The target is the liver-type fatty acid-binding protein of Takifugu rubripes.

Target sequence: MSFSGKYQQVSQENFEPFMKAIGLPDEVIQQVKELKSTSEIEQNGNDFKITITTGPKVTVNKFTIGKETEMDTITGEKIKTVFHLDGNKLKVSLKGIESVTELADPNTITMTLGDVVYKTTSKRM

Starting nanobody, numbered sequentially along the chain: EVQLLESGGGEVQPGGSLRLSCAASGFTINSYTMSWYRQAPGKQREWVSTIVTESMIFYAESVKGRFTISRDNAKNTLYLQMSSLRAEDTAVYYCAATRPYFDKRHSTRYWGQGTLVTVKP

A model of the two together, with the target as the first chain:
Amino acid sequence: MSFSGKYQQVSQENFEPFMKAIGLPDEVIQQVKELKSTSEIEQNGNDFKITITTGPKVTVNKFTIGKETEMDTITGEKIKTVFHLDGNKLKVSLKGIESVTELADPNTITMTLGDVVYKTTSKRM
Amino acid sequence: EVQLLESGGGEVQPGGSLRLSCAASGFTINSYTMSWYRQAPGKQREWVSTIVTESMIFYAESVKGRFTISRDNAKNTLYLQMSSLRAEDTAVYYCAATRPYFDKRHSTRYWGQGTLVTVKP
């Protein structure tokens, strides 16, 4: 099963509690809560390129499963981590917080951060 | 112990500029979400600006285009560059730091004691 495709975020859970936990004031949370992300995933074997567009902001992450990758944390600290692919789940740890991106069916990805803190659901376009 | 110390306040004419500083100790500011708030006499404290990363910066509508938040991680100091100041900008300005929590724990917010900015009529 391939993650490749374009996906439109259709829902999210625990957005406001999660954003409060990272220190965003309510005014900012209200400004951004209606923004939805579009994700483009290019998978070639173990090589991934993920482009996420949210409003005017675009982020690009390139990595290879099993190989050390340098990433920025949410606060801009650089860390080294390794992405793992476990069946239909793409996993990475960011300073003890696990991110799981799952291809739940051929047209649906979900992403969770932490135990049950923040979850998004996106549909293949 | 986390401590935040604001400085740089003072009196200024309308249209003038000031740079506020917030020196942090007891933590590294690049691991925290940093904000400025202000409180005018008789008013509730209101949010001014927040920096999470150098590419994740937010401003209140009333200050967009006039204020710039920044930080110097080597000096562990947060800044607010204020320009085109108006009488309604007169307030005590507070620095705030919030430790992000991603695993169900609530975040903790720390406040400085404030620095007074007075824009003369």

All structures and binding effects described here are computed rather than measured.

Trial 1. Binder Thr33 hydrogen-bonds to the backbone of target Ile22 and rests on Gly23, while binder Tyr101 and Asp103 graze target Ile22 and Ile97, respectively. Weaker or stronger: the binder with Thr33→Ser + Tyr101→Leu + Asp103→Ile?

Prediction: Probably weaker. The binder shifts, Ser33 bonds to the backbone of target Gly23 instead, and Ile103 meets target Asp115. A nonpolar side chain beside a carboxylate may be a poor match, but no single change can be blamed. The starting design remains the parent, the best design so far.

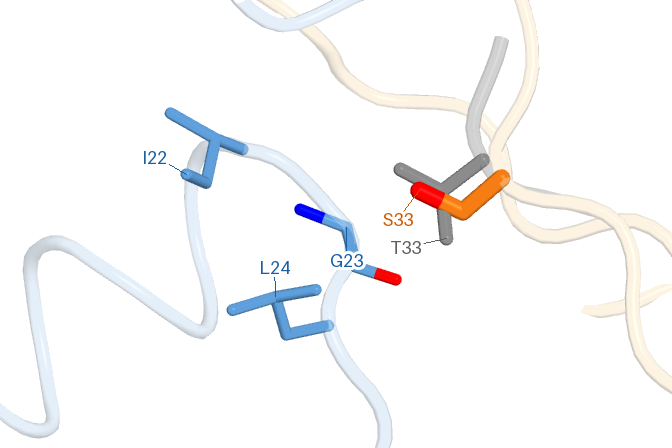
Thr33→Ser near target Ile22, Gly23 and Leu24, with the old side chain gray, the new one orange and the target's residues blue. Throughout, dashed lines are the polar contacts of just the one model drawn; the description keeps to bonds found in a majority of the models.

Trial 2. Thr33 sits at target Ile22 and Gly23. In CDR2, Thr53 leans on target Thr75, and Ser55 skims target Lys57. How is binding affected by Thr33→Trp + Thr53→Tyr + Ser55→Tyr?

Prediction: It isn't, really. In a shifted pose, Trp33 spans the target loops carrying Gly23 and Thr75, and Tyr53 hydrogen-bonds to target Lys57, while Tyr55 finds no lasting partner. The broader contact brings no evident benefit, and the parent stays.

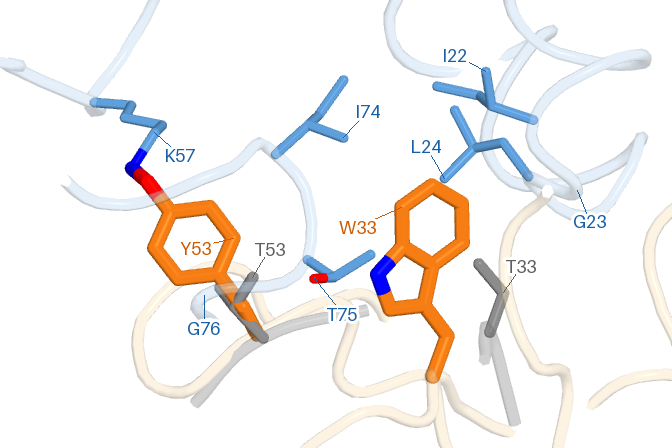
Thr33→Trp + Thr53→Tyr among target Ile22 to Leu24, Lys57 and Ile74 to Gly76.

Trial 3. Binder Glu54 has no steady partner. In CDR3, Phe102 brushes target Phe18, Ile22, Ile97 and Gly114, and Ser107 brushes target Ala21. Is Glu54→Asp + Phe102→Tyr + Ser107→Pro beneficial, detrimental or neutral?

Prediction: Beneficial. All three changes enter the parent. Asp54 remains free, Tyr102 just reaches target Ala21, and Pro107 grazes target Lys20 and Ala21. Such faint contacts do not explain the gain, although proline might steady CDR3 by restricting its backbone.

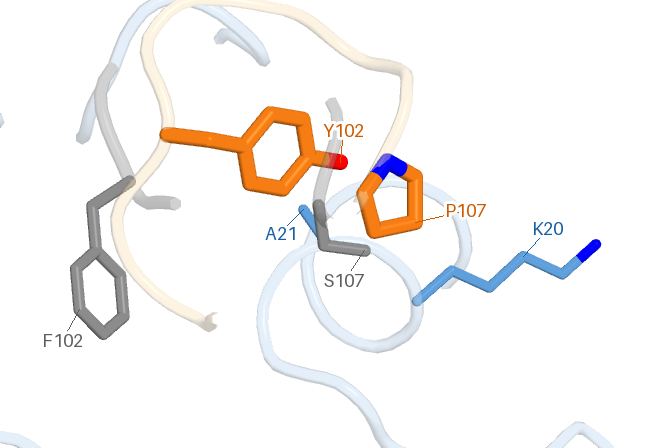
Phe102→Tyr + Ser107→Pro near target Lys20 and Ala21, with the old binder laid onto the new pose.

Trial 4. In this parent, Tyr32 lightly touches target Thr75, Thr33 only skims target Gly23 and Thr75, and Phe58 lies against target Val28 and Val32. Weaker or stronger: the binder with Tyr32→Asp + Thr33→Leu + Phe58→Ile?

Prediction: Weaker. Leu33 settles against target Gly23, Leu24 and Thr75, but Ile58 trades target Val32 for Gln31, and binder Asn30 loses its backbone hydrogen bond to target Thr75. Removing either aromatic ring could be costly, though the effects cannot be separated. The parent is kept.

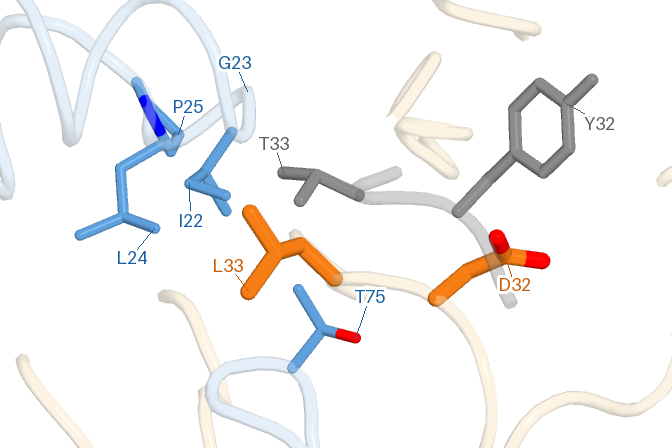
Tyr32→Asp + Thr33→Leu beside target Ile22 to Pro25 and Thr75.

Trial 5. Binder Thr33 still makes only glancing contact with target Gly23 and Thr75. How is binding affected by Thr33→Ile alone?

Prediction: Positively. Ile33 fits against target Gly23 and Leu24 and is carried forward. Isoleucine keeps threonine's branching near the backbone while replacing the hydroxyl with hydrocarbon, which plausibly suits this nonpolar stretch of loop. Leucine and tryptophan also reach it, but their accompanying changes obscure their own worth.

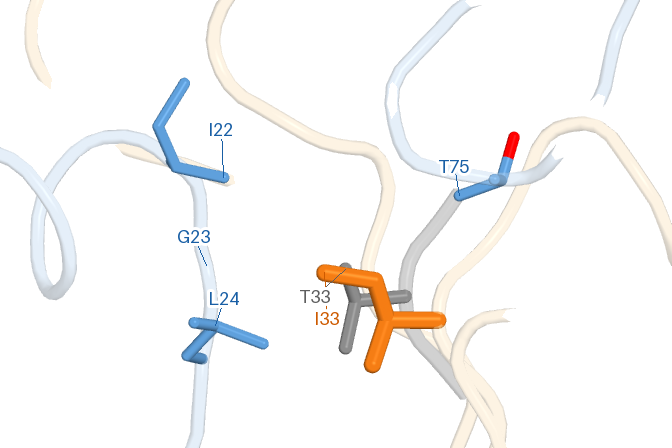
Thr33→Ile beside target Ile22, Gly23, Leu24 and Thr75.

Trial 6. Asp103, in the binder's CDR3, has no consistent contact with the target. Which label fits Asp103→Gly: beneficial, detrimental or neutral?

Prediction: Neutral. Gly103 comes just within reach of target Ile97 and Asp115, and binder Ile33 and Tyr102 pick up target Ile22. The aspartate side chain appears to contribute little, and the parent stands.

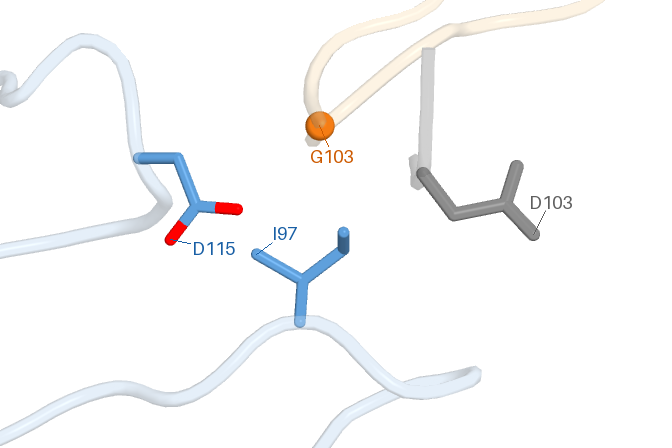
Asp103→Gly near target Ile97 and Asp115, with the old binder laid onto the new pose.

Trial 7. Binder Ser31 grazes target Thr75 and Glu77, Thr53 rests on target Thr75, and Phe58 covers Val28 and Val32 on a target helix. Weaker or stronger: the binder with Ser31→Thr + Thr53→Ala + Phe58→Tyr?

Prediction: Stronger. This becomes the parent. Thr31 presses against target Glu77, Ala53 and Tyr58 keep their predecessors' partners, and binder Tyr101 gains target Leu113. Threonine's added methyl may improve the fit while tyrosine preserves a ring over the valines, but the credit belongs to the set.

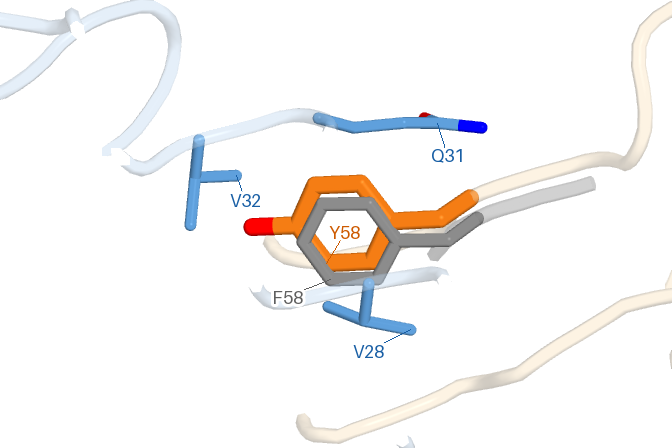
Phe58→Tyr against target Val28, Gln31 and Val32.

Trial 8. Binder Tyr101 touches target Leu113 and shares a backbone-to-backbone hydrogen bond with target Ile22. How is binding affected by Tyr101→Ala?

Prediction: It isn't, really. Ala101 loses target Leu113 but keeps the hydrogen bond, which needs no side chain. Elsewhere, binder Tyr58 and Tyr102 gain hydrogen bonds to target Lys57 and Thr73, respectively. The ring at 101 seems dispensable, or its loss is offset. The parent retains tyrosine.

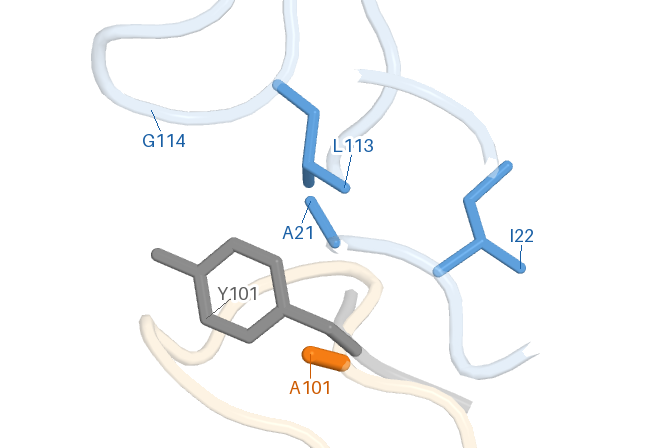
Tyr101→Ala near target Ala21, Ile22, Leu113 and Gly114.

Trial 9. Binder Ser55 and Asp103 brush target Lys57 and Lys95, respectively, while Tyr101 engages target Ile22 and Leu113. Is Ser55→Gly + Tyr101→Ala + Asp103→Gly beneficial, detrimental or neutral?

Prediction: Neutral. Gly55 leaves the interface, Gly103 skims target Ile97, and Ala101 holds its backbone bond. Target Thr75 loses a hydrogen bond with binder Asn30 but gains one with binder Ala53. The trimmed side chains probably carry little load. The parent is unchanged.

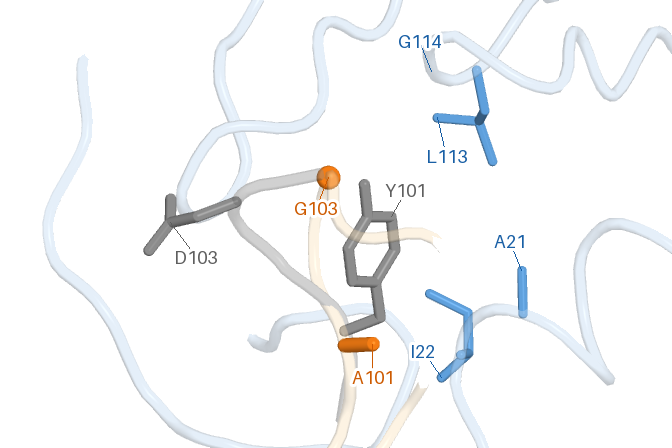
Tyr101→Ala + Asp103→Gly with target Ala21, Ile22, Leu113 and Gly114.

Trial 10. Val52, in the binder's CDR2, sits against target Ile74. Weaker or stronger: the binder with Val52→Ser?

Prediction: Weaker. Ser52 gives up target Ile74 and only grazes Thr75. Binder Asn30 also loses its bond to target Thr75, and Thr31 leaves target Glu77. A small polar side chain probably cannot replace valine's hydrophobic fit, which may also position neighboring contacts. Valine stays.

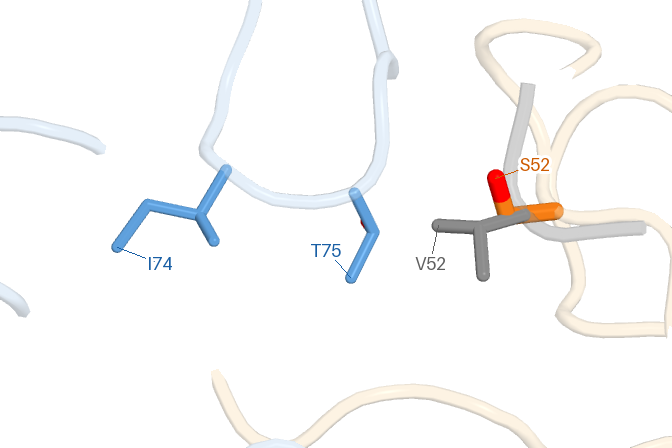
Val52→Ser beside target Ile74 and Thr75.

Trial 11. The backbone of binder Asn30 bonds to target Thr75, Tyr101 meets target Ile22 and Leu113, and Lys104 lies on target Gly114. How is binding affected by Asn30→Ser + Tyr101→Ala + Lys104→Gly?

Prediction: Hardly at all. Ser30 and Ala101 preserve the backbone bonds, while Gly104 makes no steady contact. Binder Tyr102 gains target Ile22, Thr73 and the Ile74 backbone, perhaps offsetting a lost bond between binder Arg71 and target Thr75. The parent remains.

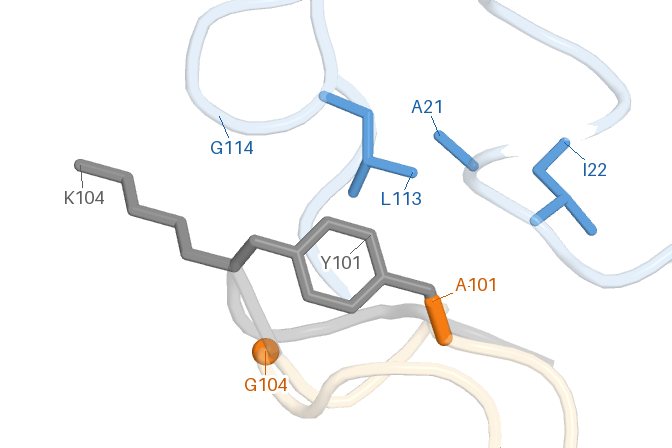
Tyr101→Ala + Lys104→Gly near target Ala21, Ile22, Leu113 and Gly114.

Trial 12. Binder Met56 spans target Lys57 and Ile74. Tyr102 rests on target Lys95 and shares a backbone bond with target Gly96, and Lys104 touches target Gly114. Which label fits Met56→Glu + Tyr102→Leu + Lys104→Gln: beneficial, detrimental or neutral?

Prediction: Neutral. Glu56 forms a salt bridge with target Lys57, Leu102 nestles among target Phe18, Ala21, Ile97 and Gly114, and Gln104 meets target Asp115 and Val116. However, binder positions 52 and 56 lose target Ile74, and Tyr101 loses its backbone bond. Gains and losses may cancel, and the parent stays.

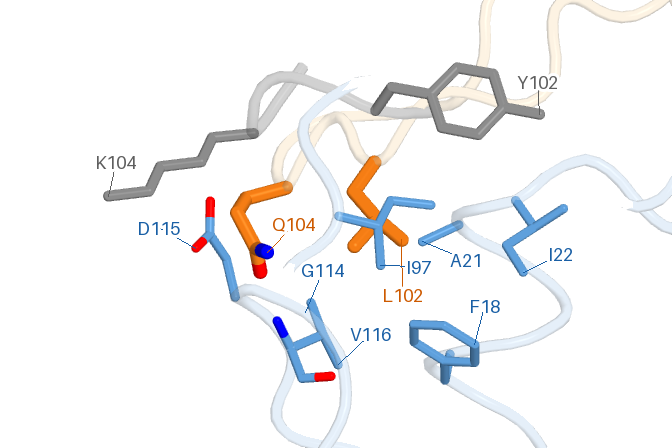
Tyr102→Leu + Lys104→Gln near target Phe18, Ala21, Ile97 and Gly114 to Val116, with the old binder laid onto the new pose.

Trial 13. Binder Thr31 contacts target Glu77, Met56 contacts target Lys57 and Ile74, and Tyr101 contacts target Ile22 and Leu113. Weaker or stronger: the binder with Thr31→Arg + Met56→Gln + Tyr101→Leu?

Prediction: Weaker. Arg31 forms a salt bridge with target Glu77 but also approaches the target's positively charged Lys95. Gln56 hydrogen-bonds to target Lys57, Leu101 keeps the backbone bond, and positions 52 and 56 again lose target Ile74. Charge repulsion and lost nonpolar contact may together outweigh the new bonds. The changes are dropped.

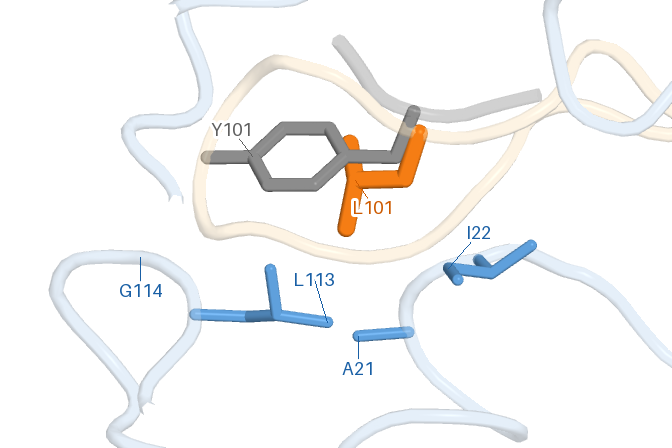
Tyr101→Leu beside target Ala21, Ile22, Leu113 and Gly114.

Trial 14. Binder His106 has no steady partner, whereas Met56 reaches target Lys57 and Ile74, and Tyr101 reaches target Ile22 and Leu113. How is binding affected by Met56→Val + Tyr101→Ala + His106→Pro?

Prediction: It isn't, really. Val56 retains only target Lys57, Ala101 keeps its backbone bond, and Pro106 stays clear of the target. Methionine's reach to target Ile74 seems expendable, perhaps because binder Val52 still covers that residue. The parent stands.

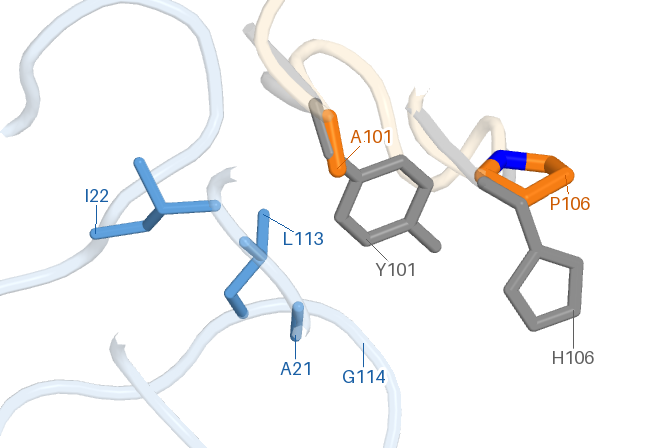
Tyr101→Ala + His106→Pro with target Ala21, Ile22, Leu113 and Gly114.

Trial 15. Binder Val52 and Met56 share target Ile74, Met56 also touches target Lys57, and Tyr101 holds target Ile22 and Leu113. Is Val52→Tyr + Met56→Val + Tyr101→Ala beneficial, detrimental or neutral?

Prediction: Detrimental, by a large margin. Tyr52 lies on target Leu24, Val28 and Thr75 instead of Ile74, and binder Asn30, Thr31 and Ile33 each lose a contact. Because the other two changes are tolerated in trial 14, Tyr52 is the likely cause, its ring perhaps too bulky for valine's space. The parent is kept.

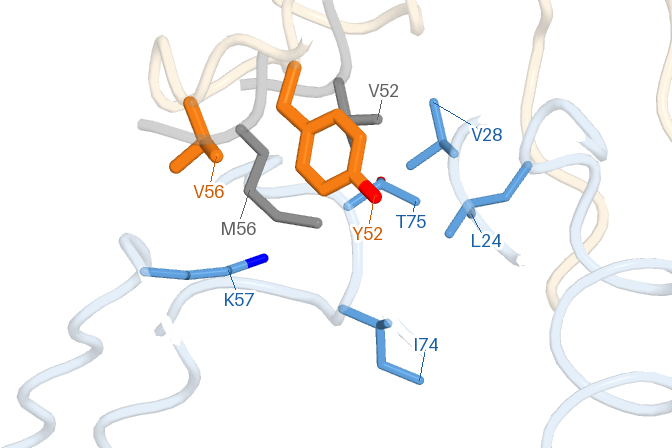
Val52→Tyr + Met56→Val among target Leu24, Val28, Lys57, Ile74 and Thr75.

Trial 16. Binder Thr31 and Ala53 rest on target Glu77 and Thr75, respectively, while Pro100 skims target Ile22 and Thr75. Weaker or stronger: the binder with Thr31→His + Ala53→His + Pro100→Tyr?

Prediction: Neither. Both histidines keep the existing partners. Tyr100 reaches target Ile22, Lys95, Ile97 and Leu113 and bonds to the target backbone at Leu94 and Lys95. Yet its neighbor Tyr101 loses target Ile22 and Leu113, so one tyrosine may simply take over from the other. Nothing is carried forward.

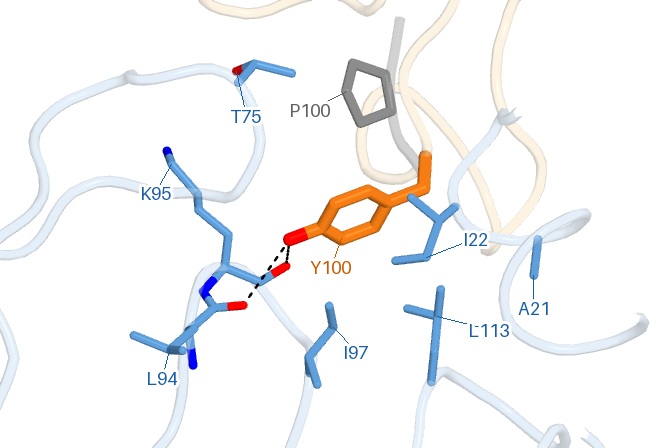
Pro100→Tyr among target Ile22, Leu94, Lys95, Ile97 and Leu113.

Trial 17. Binder Arg99 grazes target Ile22, Tyr101 engages target Ile22 and Leu113, and Lys104 touches target Gly114. How is binding affected by Arg99→Gln + Tyr101→Ala + Lys104→Gly?

Prediction: Negatively, though only slightly. Gln99 still grazes target Ile22, Ala101 keeps its backbone bond, and Gly104 skims target Ala21 and Val116. The latter two changes are tolerated in trial 11, which hints at a role for Arg99 that its contacts do not explain. The parent remains.

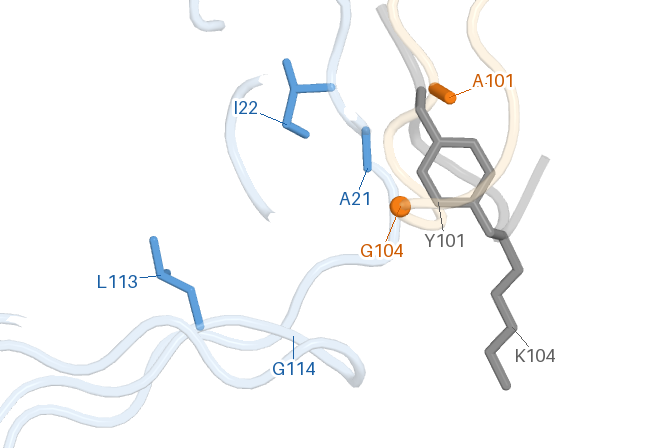
Tyr101→Ala + Lys104→Gly beside target Ala21, Ile22, Leu113 and Gly114.

Trial 18. Thr31, in the binder's CDR1, leans on target Glu77. Which label fits Thr31→Asn: beneficial, detrimental or neutral?

Prediction: Neutral. Asn31 maintains that contact, suggesting that another compact, uncharged side chain serves about as well. Binder Asp103 gains a backbone bond with target Gly114, while binder Arg71 loses its bond to target Thr75. Threonine stays.

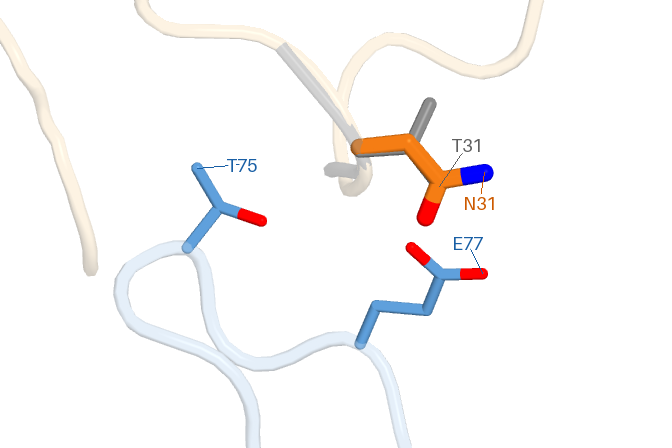
Thr31→Asn beside target Thr75 and Glu77.

The best design overall comes from trial 7 and is predicted to bind far better than the start. It carries Ser31→Thr + Thr33→Ile + Thr53→Ala + Glu54→Asp + Phe58→Tyr + Phe102→Tyr + Ser107→Pro.

Final sequence: EVQLLESGGGEVQPGGSLRLSCAASGFTINTYIMSWYRQAPGKQREWVSTIVADSMIYYAESVKGRFTISRDNAKNTLYLQMSSLRAEDTAVYYCAATRPYYDKRHPTRYWGQGTLVTVKP

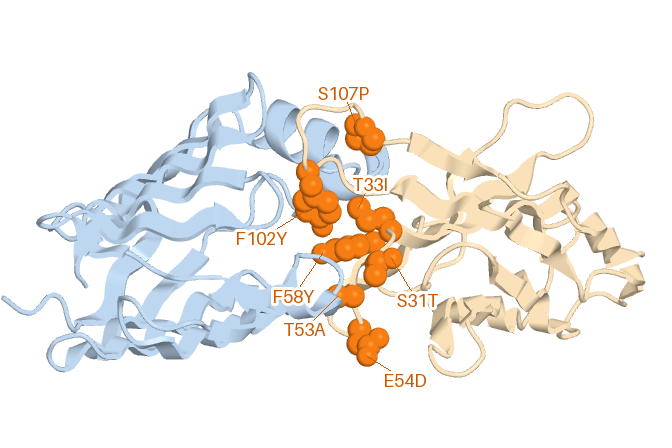
The final complex, with the target pale blue, the binder pale orange and the side chains that differ from the start as orange spheres.

Against this target, the predictions favor compact, branched hydrophobic side chains facing two loops: binder Ile33 on target Gly23 and Leu24, and binder Val52 on target Ile74. These positions have the clearest evidence. With less certainty, since the changes come in groups, they favor an aromatic ring at binder position 58 over target Val28 and Val32, an uncharged polar residue at 31 beside target Glu77, and keeping Ala53, Asp54, Tyr102 and Pro107.

Binder positions 30 and 101 hydrogen-bond through their backbones to target Thr75 and Ile22, and both tolerate smaller side chains. The predictions argue against a small polar or bulky aromatic residue at 52, and possibly against a positive charge at 31, near target Lys95. They give little reason to add rings or salt bridges where existing contacts are lost in exchange.